The starting design was a 92-residue helical minibinder, modelled against a HAD family hydrolase from Euryarchaeota.

Target: MKVEIPNYGEVQIDSVIFDLNGTLGESGRVDEEVKHLLERLADKYTVVVISSDTFGTLEEELGGLPVRIARASNASEKVEIARGYAPYAAVGNGNNDVAMLEGAELTFCVIGKEGATVDALLASDVVVTDVRDAIAMLLDEKKLIATLRG

Starting design: VLISKEQYKRLWDALVEAMIRIRKGDPDGVADLLRTGDGILDALSDDPDQRARAEAAKAEALAKVARGEDPHVSFKQHDRLVDRVLREKVEQ

The predicted pose of the binder on its target:
């Protein structure tokens, strides 16, 4: 995506990076509807899913999707991975996402069932209560422009 | 002029760290961001329109600081433009 947003600025995104738990899913699982949305997103972007793989479900849950799987367990590892995908959009919810969010072209914070930290909220351009809404804005530039325009 | 991937990493990390410090209210964060950004643009920018956009975002951010407003979006716009200059100059 490359788009000019009135009174906000230009946004250029080649990749989208998601943290898994608390953002895309819960306890290492991702809803089937979200998986289908990730497939559509991967038609437009390089899609990366970052996880510590604490539950050992990563390959089972994501292995059939056109996404890149990256393992990271702390903020330093997440931002190191993310830099390799610049310019990127990032989607997160926690304190270990903040550095990755600050390096992104566009940022979403998801206030889901696991909540979001204040620092992650403040590092984000857009706050959503459902990751599907963040994906919808990434798939439809008109929705993104309507939300961010000044 | 081109920069190595190692130089890109160091400069990108410096911009991110400065933004984290700005959000936390560290006054040295703004000075460090601008010094790093100005250095990158002076050394690497060869597109006057791109340079003018970065300078405009910087000016808006500083005006917000002077007014006691939240400058974060404007500094982020500045950094996006600076990072674009960096990425255009990275040796592949």
């Amino acid at each position: 995506m490359k788009v000019e947003i009135p009174n906000y600025g230009e946004v250029q995104i080649d990749s989208v990076i998601f943290d898994l738990n608390g953002t895309l899913g819960e306890s290492g699982r991702v809803d089937e509807e979200v998986k289908h949305l990730l497939e559509r997103l991967a038609d437009k972007y390089t899609v990366v899913v970052i996880s510590s793989d604490t539950f050992g479900t990563l390959e089972e849950e994501l292995g059939g999707l056109p996404v890149r799987i990256a393992r990271a367990s702390n903020a330093s590892e997440k931002v190191e991975i993310a830099r390799g995908y610049a310019p990127y959009a990032a989607v997160g919810n926690g304190n270990n996402d903040v550095a990755m969010l600050e390096g992104a072209e566009l940022t979403f914070c998801v206030i889901g069932k696991e909540g979001a930290t204040v620092d992650a909220l403040l590092a984000s351009d857009v706050v959503v209560t459902d990751v599907r809404d963040a994906i919808a804005m990434l798939l439809d530039e008109k929705k993104l422009i309507a939300t961010l325009r000044g | 002029v081109l920069i190595s991937k190692e130089q890109y990493k160091r400069l990108w990390d410096a911009l991110v760290e400065a933004m984290i410090r700005i959000r936390k209210g560290d006054p040295d964060g703004v000075a460090d961001l601008l010094r790093t950004g100005d250095g990158i643009l002076d050394a690497l920018s060869d597109d006057p329109d791109q340079r003018a956009r970065a300078e405009a975002a910087k000016a808006e951010a500083l005006a917000k600081v002077a007014r006691g407003e939240d400058p974060h979006v404007s500094f982020k716009q500045h950094d996006r433009l600076v990072d674009r200059v960096l990425r255009e100059k990275v040796e592949q």

Residues belong to the binder unless marked as the target's. Helix 1 lay against the target's helices, with W12, V16 and I20 supplying nonpolar contact and D13 and R23 pairing with target R83 and E102. Helix 4 reached the target's strands and loops, where K76, R80, R84 and R87 met acidic side chains, and R53 on helix 3 paired with target E10. All structures and binding outcomes here are computed predictions, not measurements.

## Variant 1: M19R + R87P

The modelled interface after M19R + R87P was plausibly far less stable. M19 had rested against target E102, and R87 had paired with target E105. Proline removes that charge and can distort helix 4, but the variant could not be placed reliably, so the cause stayed uncertain.

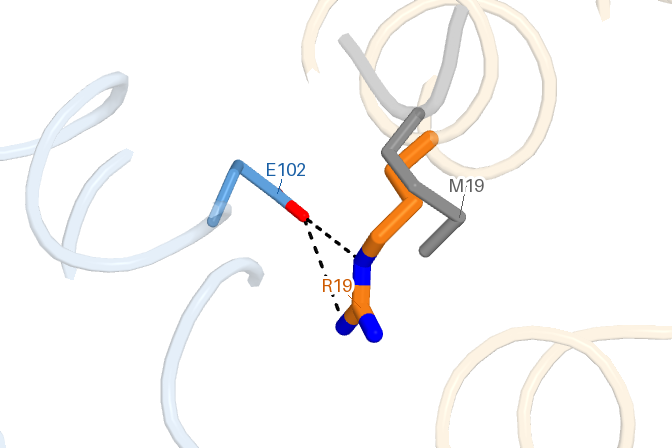
M19R beside target E102, with the old side chain gray, the new one orange and target residues blue. Here and below, any dashes link polar atoms that lie close in one sampled model; the text follows the consensus of the predictions, so the two can differ.

## Variant 2: K76R + R84V

Given K76R + R84V, the model expected greatly diminished binding. K76 had bonded to target T107 and D125, and R84 to target E10 and Q12. Valine cannot replace those polar bonds, though without a trustworthy structure neither mutation could be singled out.

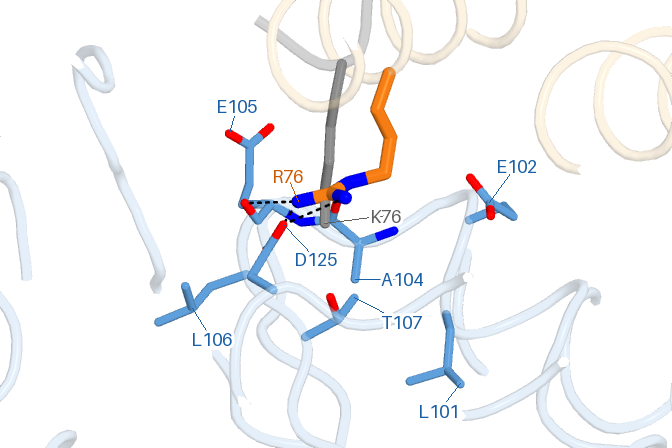
K76R near target T107 and D125.

## Variant 3: K9E + D79R

Relative to the starting design, K9E + D79R was predicted to bind better. On helix 1, K9 had sat beside the like charge of target R83, whereas E9 formed a salt bridge with it. On helix 4, D79 had made no lasting contact, whereas R79 hydrogen-bonded to the backbone of target E102, G103 and A104. Either could have helped, and both were carried forward as the current lead.

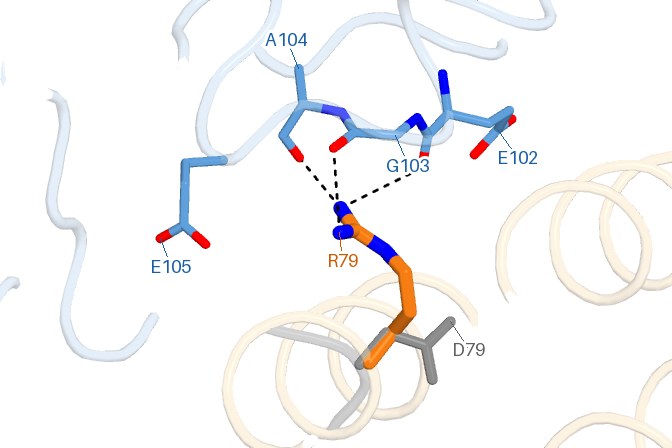
D79R beside target E102, G103, A104 and E105.

## Variant 4: A14E + M19Q

The modelled interface after A14E + M19Q was plausibly more stable. Position 14 stayed clear of the target, and Q19 only grazed target E102, where methionine had packed. Elsewhere, R23 gained a salt bridge to target D119 while a few other contacts lapsed. The mutated residues' own contacts did not explain the gain. Both mutations were kept.

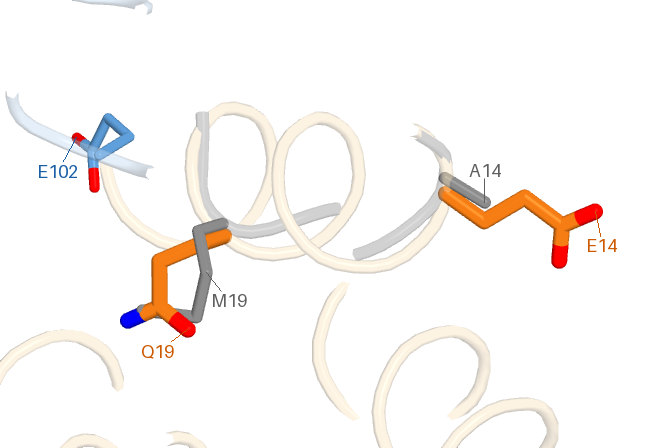
M19Q and A14E, with target E102.

## Variant 5: I20R + D42A

Given I20R + D42A, the model expected diminished binding. I20 had packed against target A99 and E102. Arginine merely brushed the latter, forming no salt bridge, and H72 lost its hold on that glutamate. Position 42 on helix 2 engaged nothing in either form, so lost packing was the likelier cause.

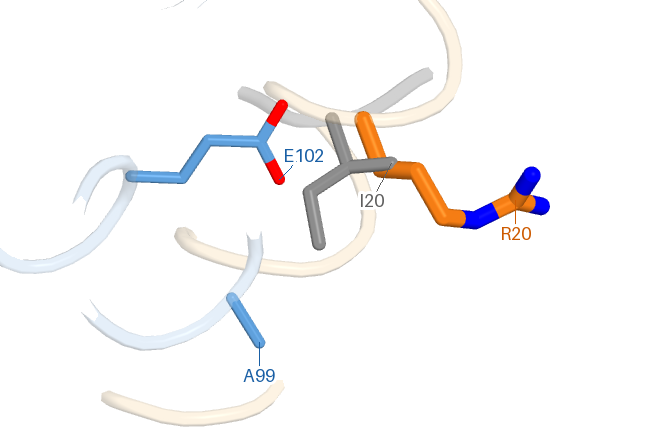
I20R beside target A99 and E102.

## Variant 6: T36A + D83L

Relative to the current lead, T36A + D83L was predicted to bind better. Neither T36 nor D83 had a persistent contact in the lead. A36 remained uninvolved, but L83 settled against target G103, whose lack of a side chain leaves room for a nonpolar neighbour. Y8 also gained a hydrogen bond to the backbone of target R83. The leucine seemed the likelier contributor, and both mutations joined the lead.

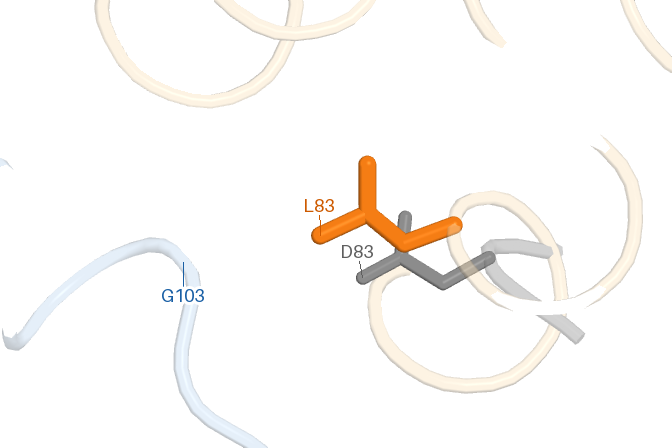
D83L beside target G103.

## Variant 7: Y8G + R79Q

The modelled interface after Y8G + R79Q was plausibly much less stable. Glycine removed the tyrosine's packing and hydrogen bond with target R83. Glutamine, shorter than arginine and neutral, lost the bonds to the backbone of target E102 and A104. Both helices thus gave up an apparent anchor.

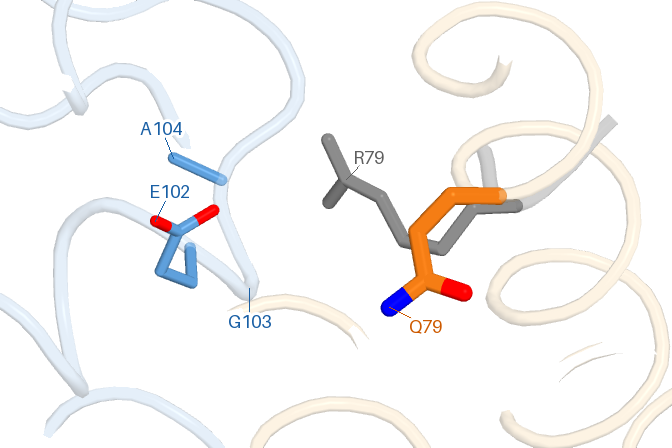
R79Q beside target E102, G103 and A104.

## Variant 8: I20V + K24A

Given I20V + K24A, the model expected sharply diminished binding. Valine, one carbon smaller, still touched target A99 but no longer target E102. Alanine removed K24's faint contact with target D119, and R23 lost its salt bridge there. H72 again let go of target E102, suggesting that small changes could unsettle the whole patch.

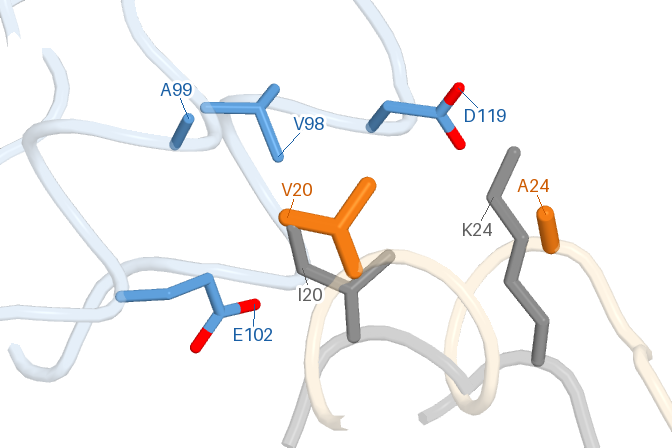
I20V and K24A, with target V98, A99, E102 and D119.

## Variant 9: R53K + L83A

Relative to the current lead, R53K + L83A was predicted to bind far worse. K53 kept the charge but lost the salt bridge to target E10, only skimming target E4. A83 no longer reached target G103. Side-chain reach may have mattered at both positions.

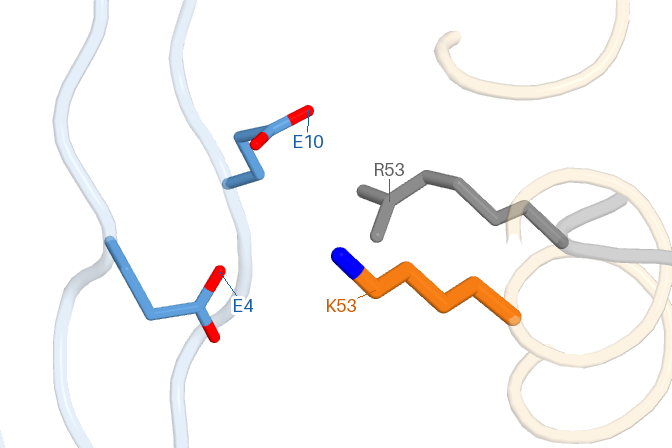
R53K with target E4 and E10.

## Variant 10: I20T + R84Y

The modelled interface after I20T + R84Y was plausibly far less stable. The smaller, polar threonine gave up most of I20's packing. In the lead, R84 bridged target E10 and E105 and bonded to the former's backbone, whereas uncharged tyrosine just grazed target Q12. Q77 also lost packing along the target's strand.

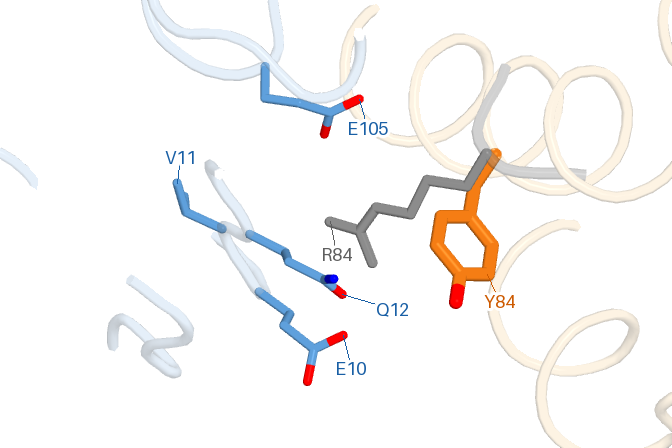
R84Y with target E10, V11, Q12 and E105.

## Variant 11: Q77D + R79S

Given Q77D + R79S, the model expected greatly diminished binding. Q77 had lain against target G9 and E10, bonding to the latter's backbone, and R79 had held the backbone of target E102 and A104. Neither replacement kept a contact. Both were shorter, and aspartate was probably also repelled by this acidic surface.

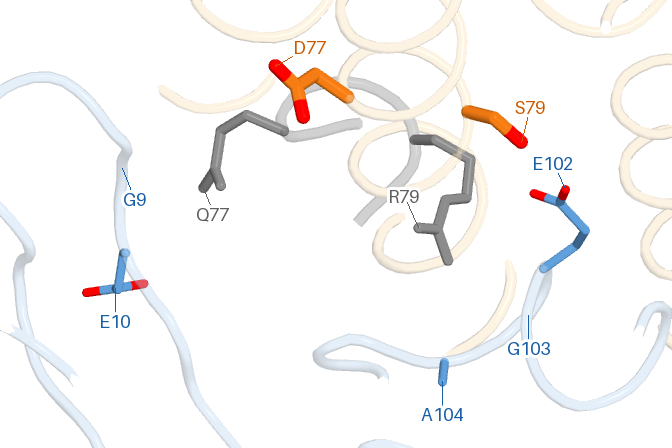
Q77D and R79S, with target G9, E10, E102, G103 and A104.

## Variant 12: Y8F + R84K

Relative to the current lead, Y8F + R84K was predicted to bind much worse. Lacking the hydroxyl, F8 lost the backbone bond to target R83 and most of its packing. K84 lost both salt bridges and lay near the like charge of target K2. These conservative swaps apparently removed the very groups in use.

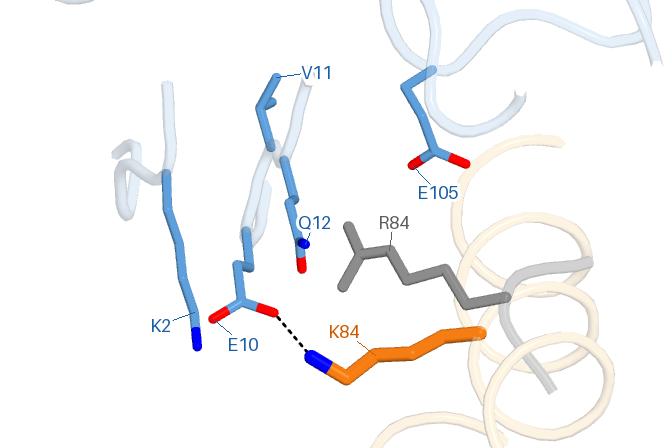
R84K with target K2, E10, Q12 and E105.

## Variant 13: R23I + K76Y

The modelled interface after R23I + K76Y was plausibly far less stable. R23 had paired with target E102 and D119 while lying against target L122 and A123, and K76 had paired with target D125. Neutral replacements cannot form those salt bridges, a likely cost, although no dependable binding arrangement emerged.

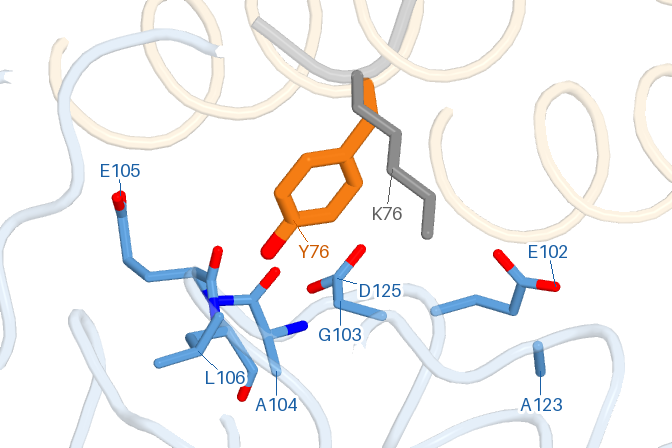
K76Y, with the variant overlaid on the earlier design's pose, near target E105, A123 and D125.

## Variant 14: I20S + R53A

Given I20S + R53A, the model expected sharply diminished binding. Serine left target A99 and scarcely met target E102, while alanine abolished the salt bridge to target E10. H72 also disengaged. Every replacement of I20 so far had reduced its packing, suggesting that isoleucine's size and shape suited the spot.

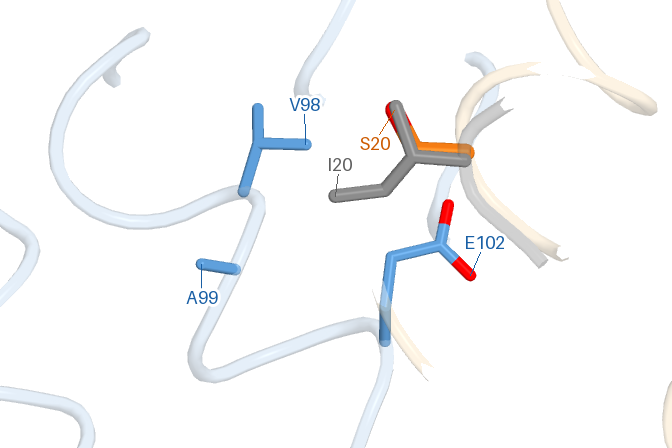
I20S beside target V98, A99 and E102.

## Variant 15: E9Q + V16N

Relative to the current lead, E9Q + V16N was predicted to bind far worse. Q9 still lay against target R83 but could not form the salt bridge. N16 traded valine's packing on target A99 and E102 for a backbone hydrogen bond to the former, and nearby W12 slipped off target A86 and Y88. The new bond apparently could not offset these losses.

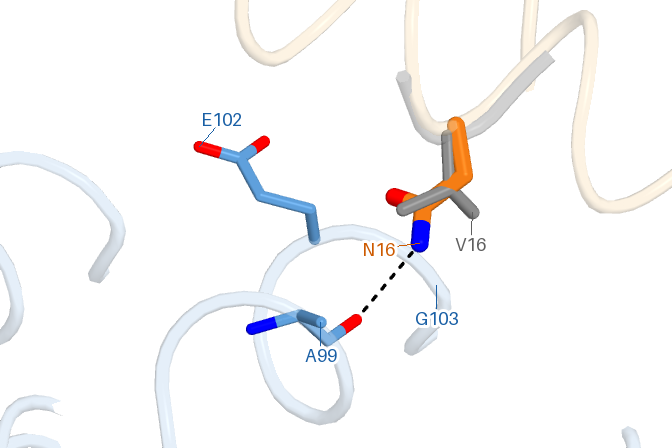
V16N beside target A99, E102 and G103.

## Variant 16: W12F + R79V

The modelled interface after W12F + R79V was plausibly much less stable. The smaller ring kept target R83 and G103 and picked up target V79, but lost target A86 and Y88. Valine's side chain at binder position 79 could donate no hydrogen bonds and made no lasting contact. Either change could have been costly.

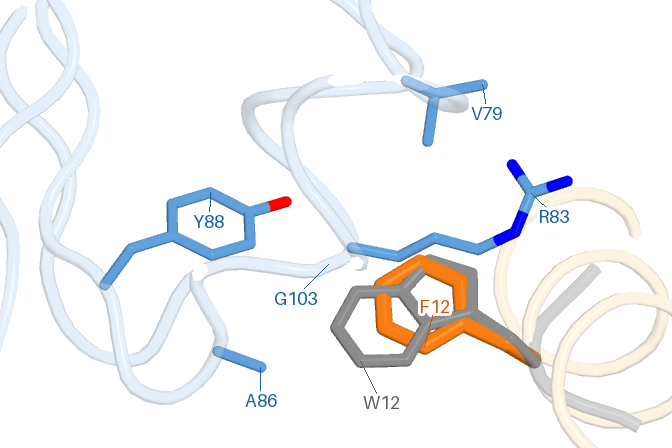
W12F among target V79, R83, A86, Y88 and G103.

## Variant 17: Q19L + R80Y

Given Q19L + R80Y, the model expected greatly diminished binding. L19 packed against target E102, which glutamine had only grazed. Y80 kept R80's contacts with target E105, but lost target Y8 and reduced the salt bridge with target D125 to a hydrogen bond. Losing that arginine seemed the likelier cost.

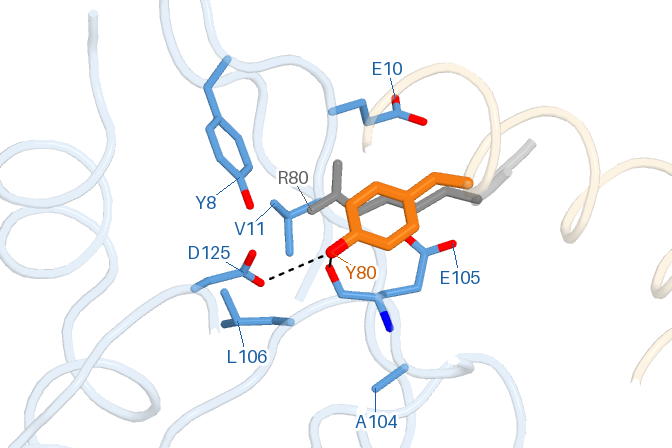
R80Y with target Y8, E105 and D125.

## Variant 18: E9D + R84K

Relative to the current lead, E9D + R84K was predicted to bind worse. D9 preserved the packing and salt bridge with target R83. K84 again lost the bridges to target E10 and E105, only brushing target Q12. This suggested that arginine's broad, multiply bonding tip mattered beyond its charge.

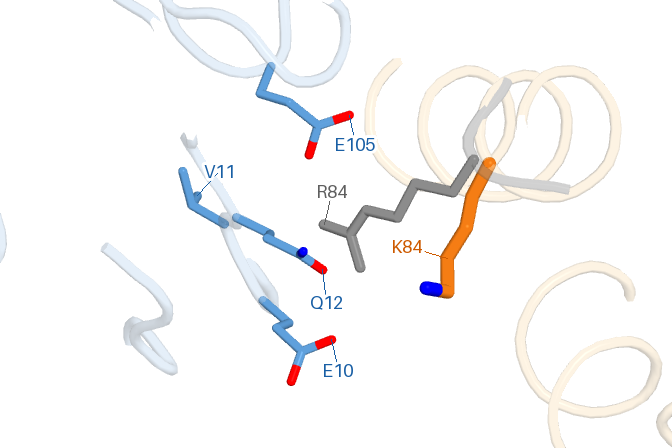
R84K with target E10, V11, Q12 and E105.

## The final design

Variant 6 was the best overall, carrying K9E + A14E + M19Q + T36A + D79R + D83L. It had a confidently modelled interface and was predicted to bind far better than the start.

Final design: VLISKEQYERLWDELVEAQIRIRKGDPDGVADLLRAGDGILDALSDDPDQRARAEAAKAEALAKVARGEDPHVSFKQHRRLVLRVLREKVEQ

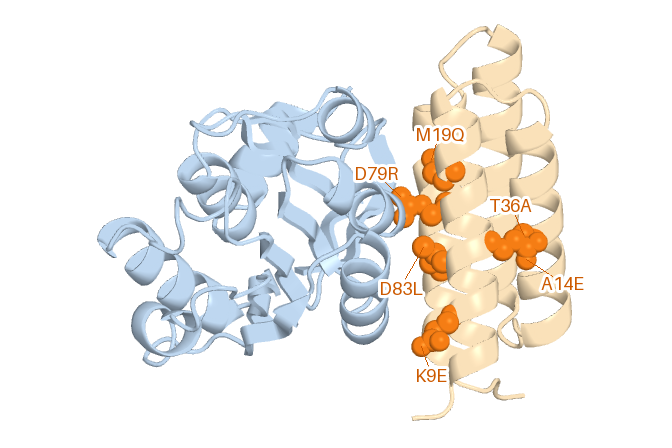
The final complex, with the target pale blue, the binder pale orange and side chains that differ from the start as orange spheres.

## What this target wants

Mutations came in pairs, so preferences at single positions remain inferences. On helix 1, the predictions favored tyrosine at 8 and acids at 9 and 13 around target R83, a large aromatic side chain at W12, and nonpolar V16 and I20 against target A99 and E102. R23 supplied a long positive side chain between target E102 and D119.

Elsewhere, the predictions favored positive charge facing the target's acids: R53 and R84 toward target E10, and K76 and R80 toward target D125. They also favored hydrogen-bond donors that reach the target's backbone at Q77, R79 and R87, H72 beside target E102, and leucine at 83 over target G103.

The predictions argued against shrinking the packing residues or making them polar, neutralizing salt-bridge partners, placing like charges together, and assuming that lysine can stand in for arginine.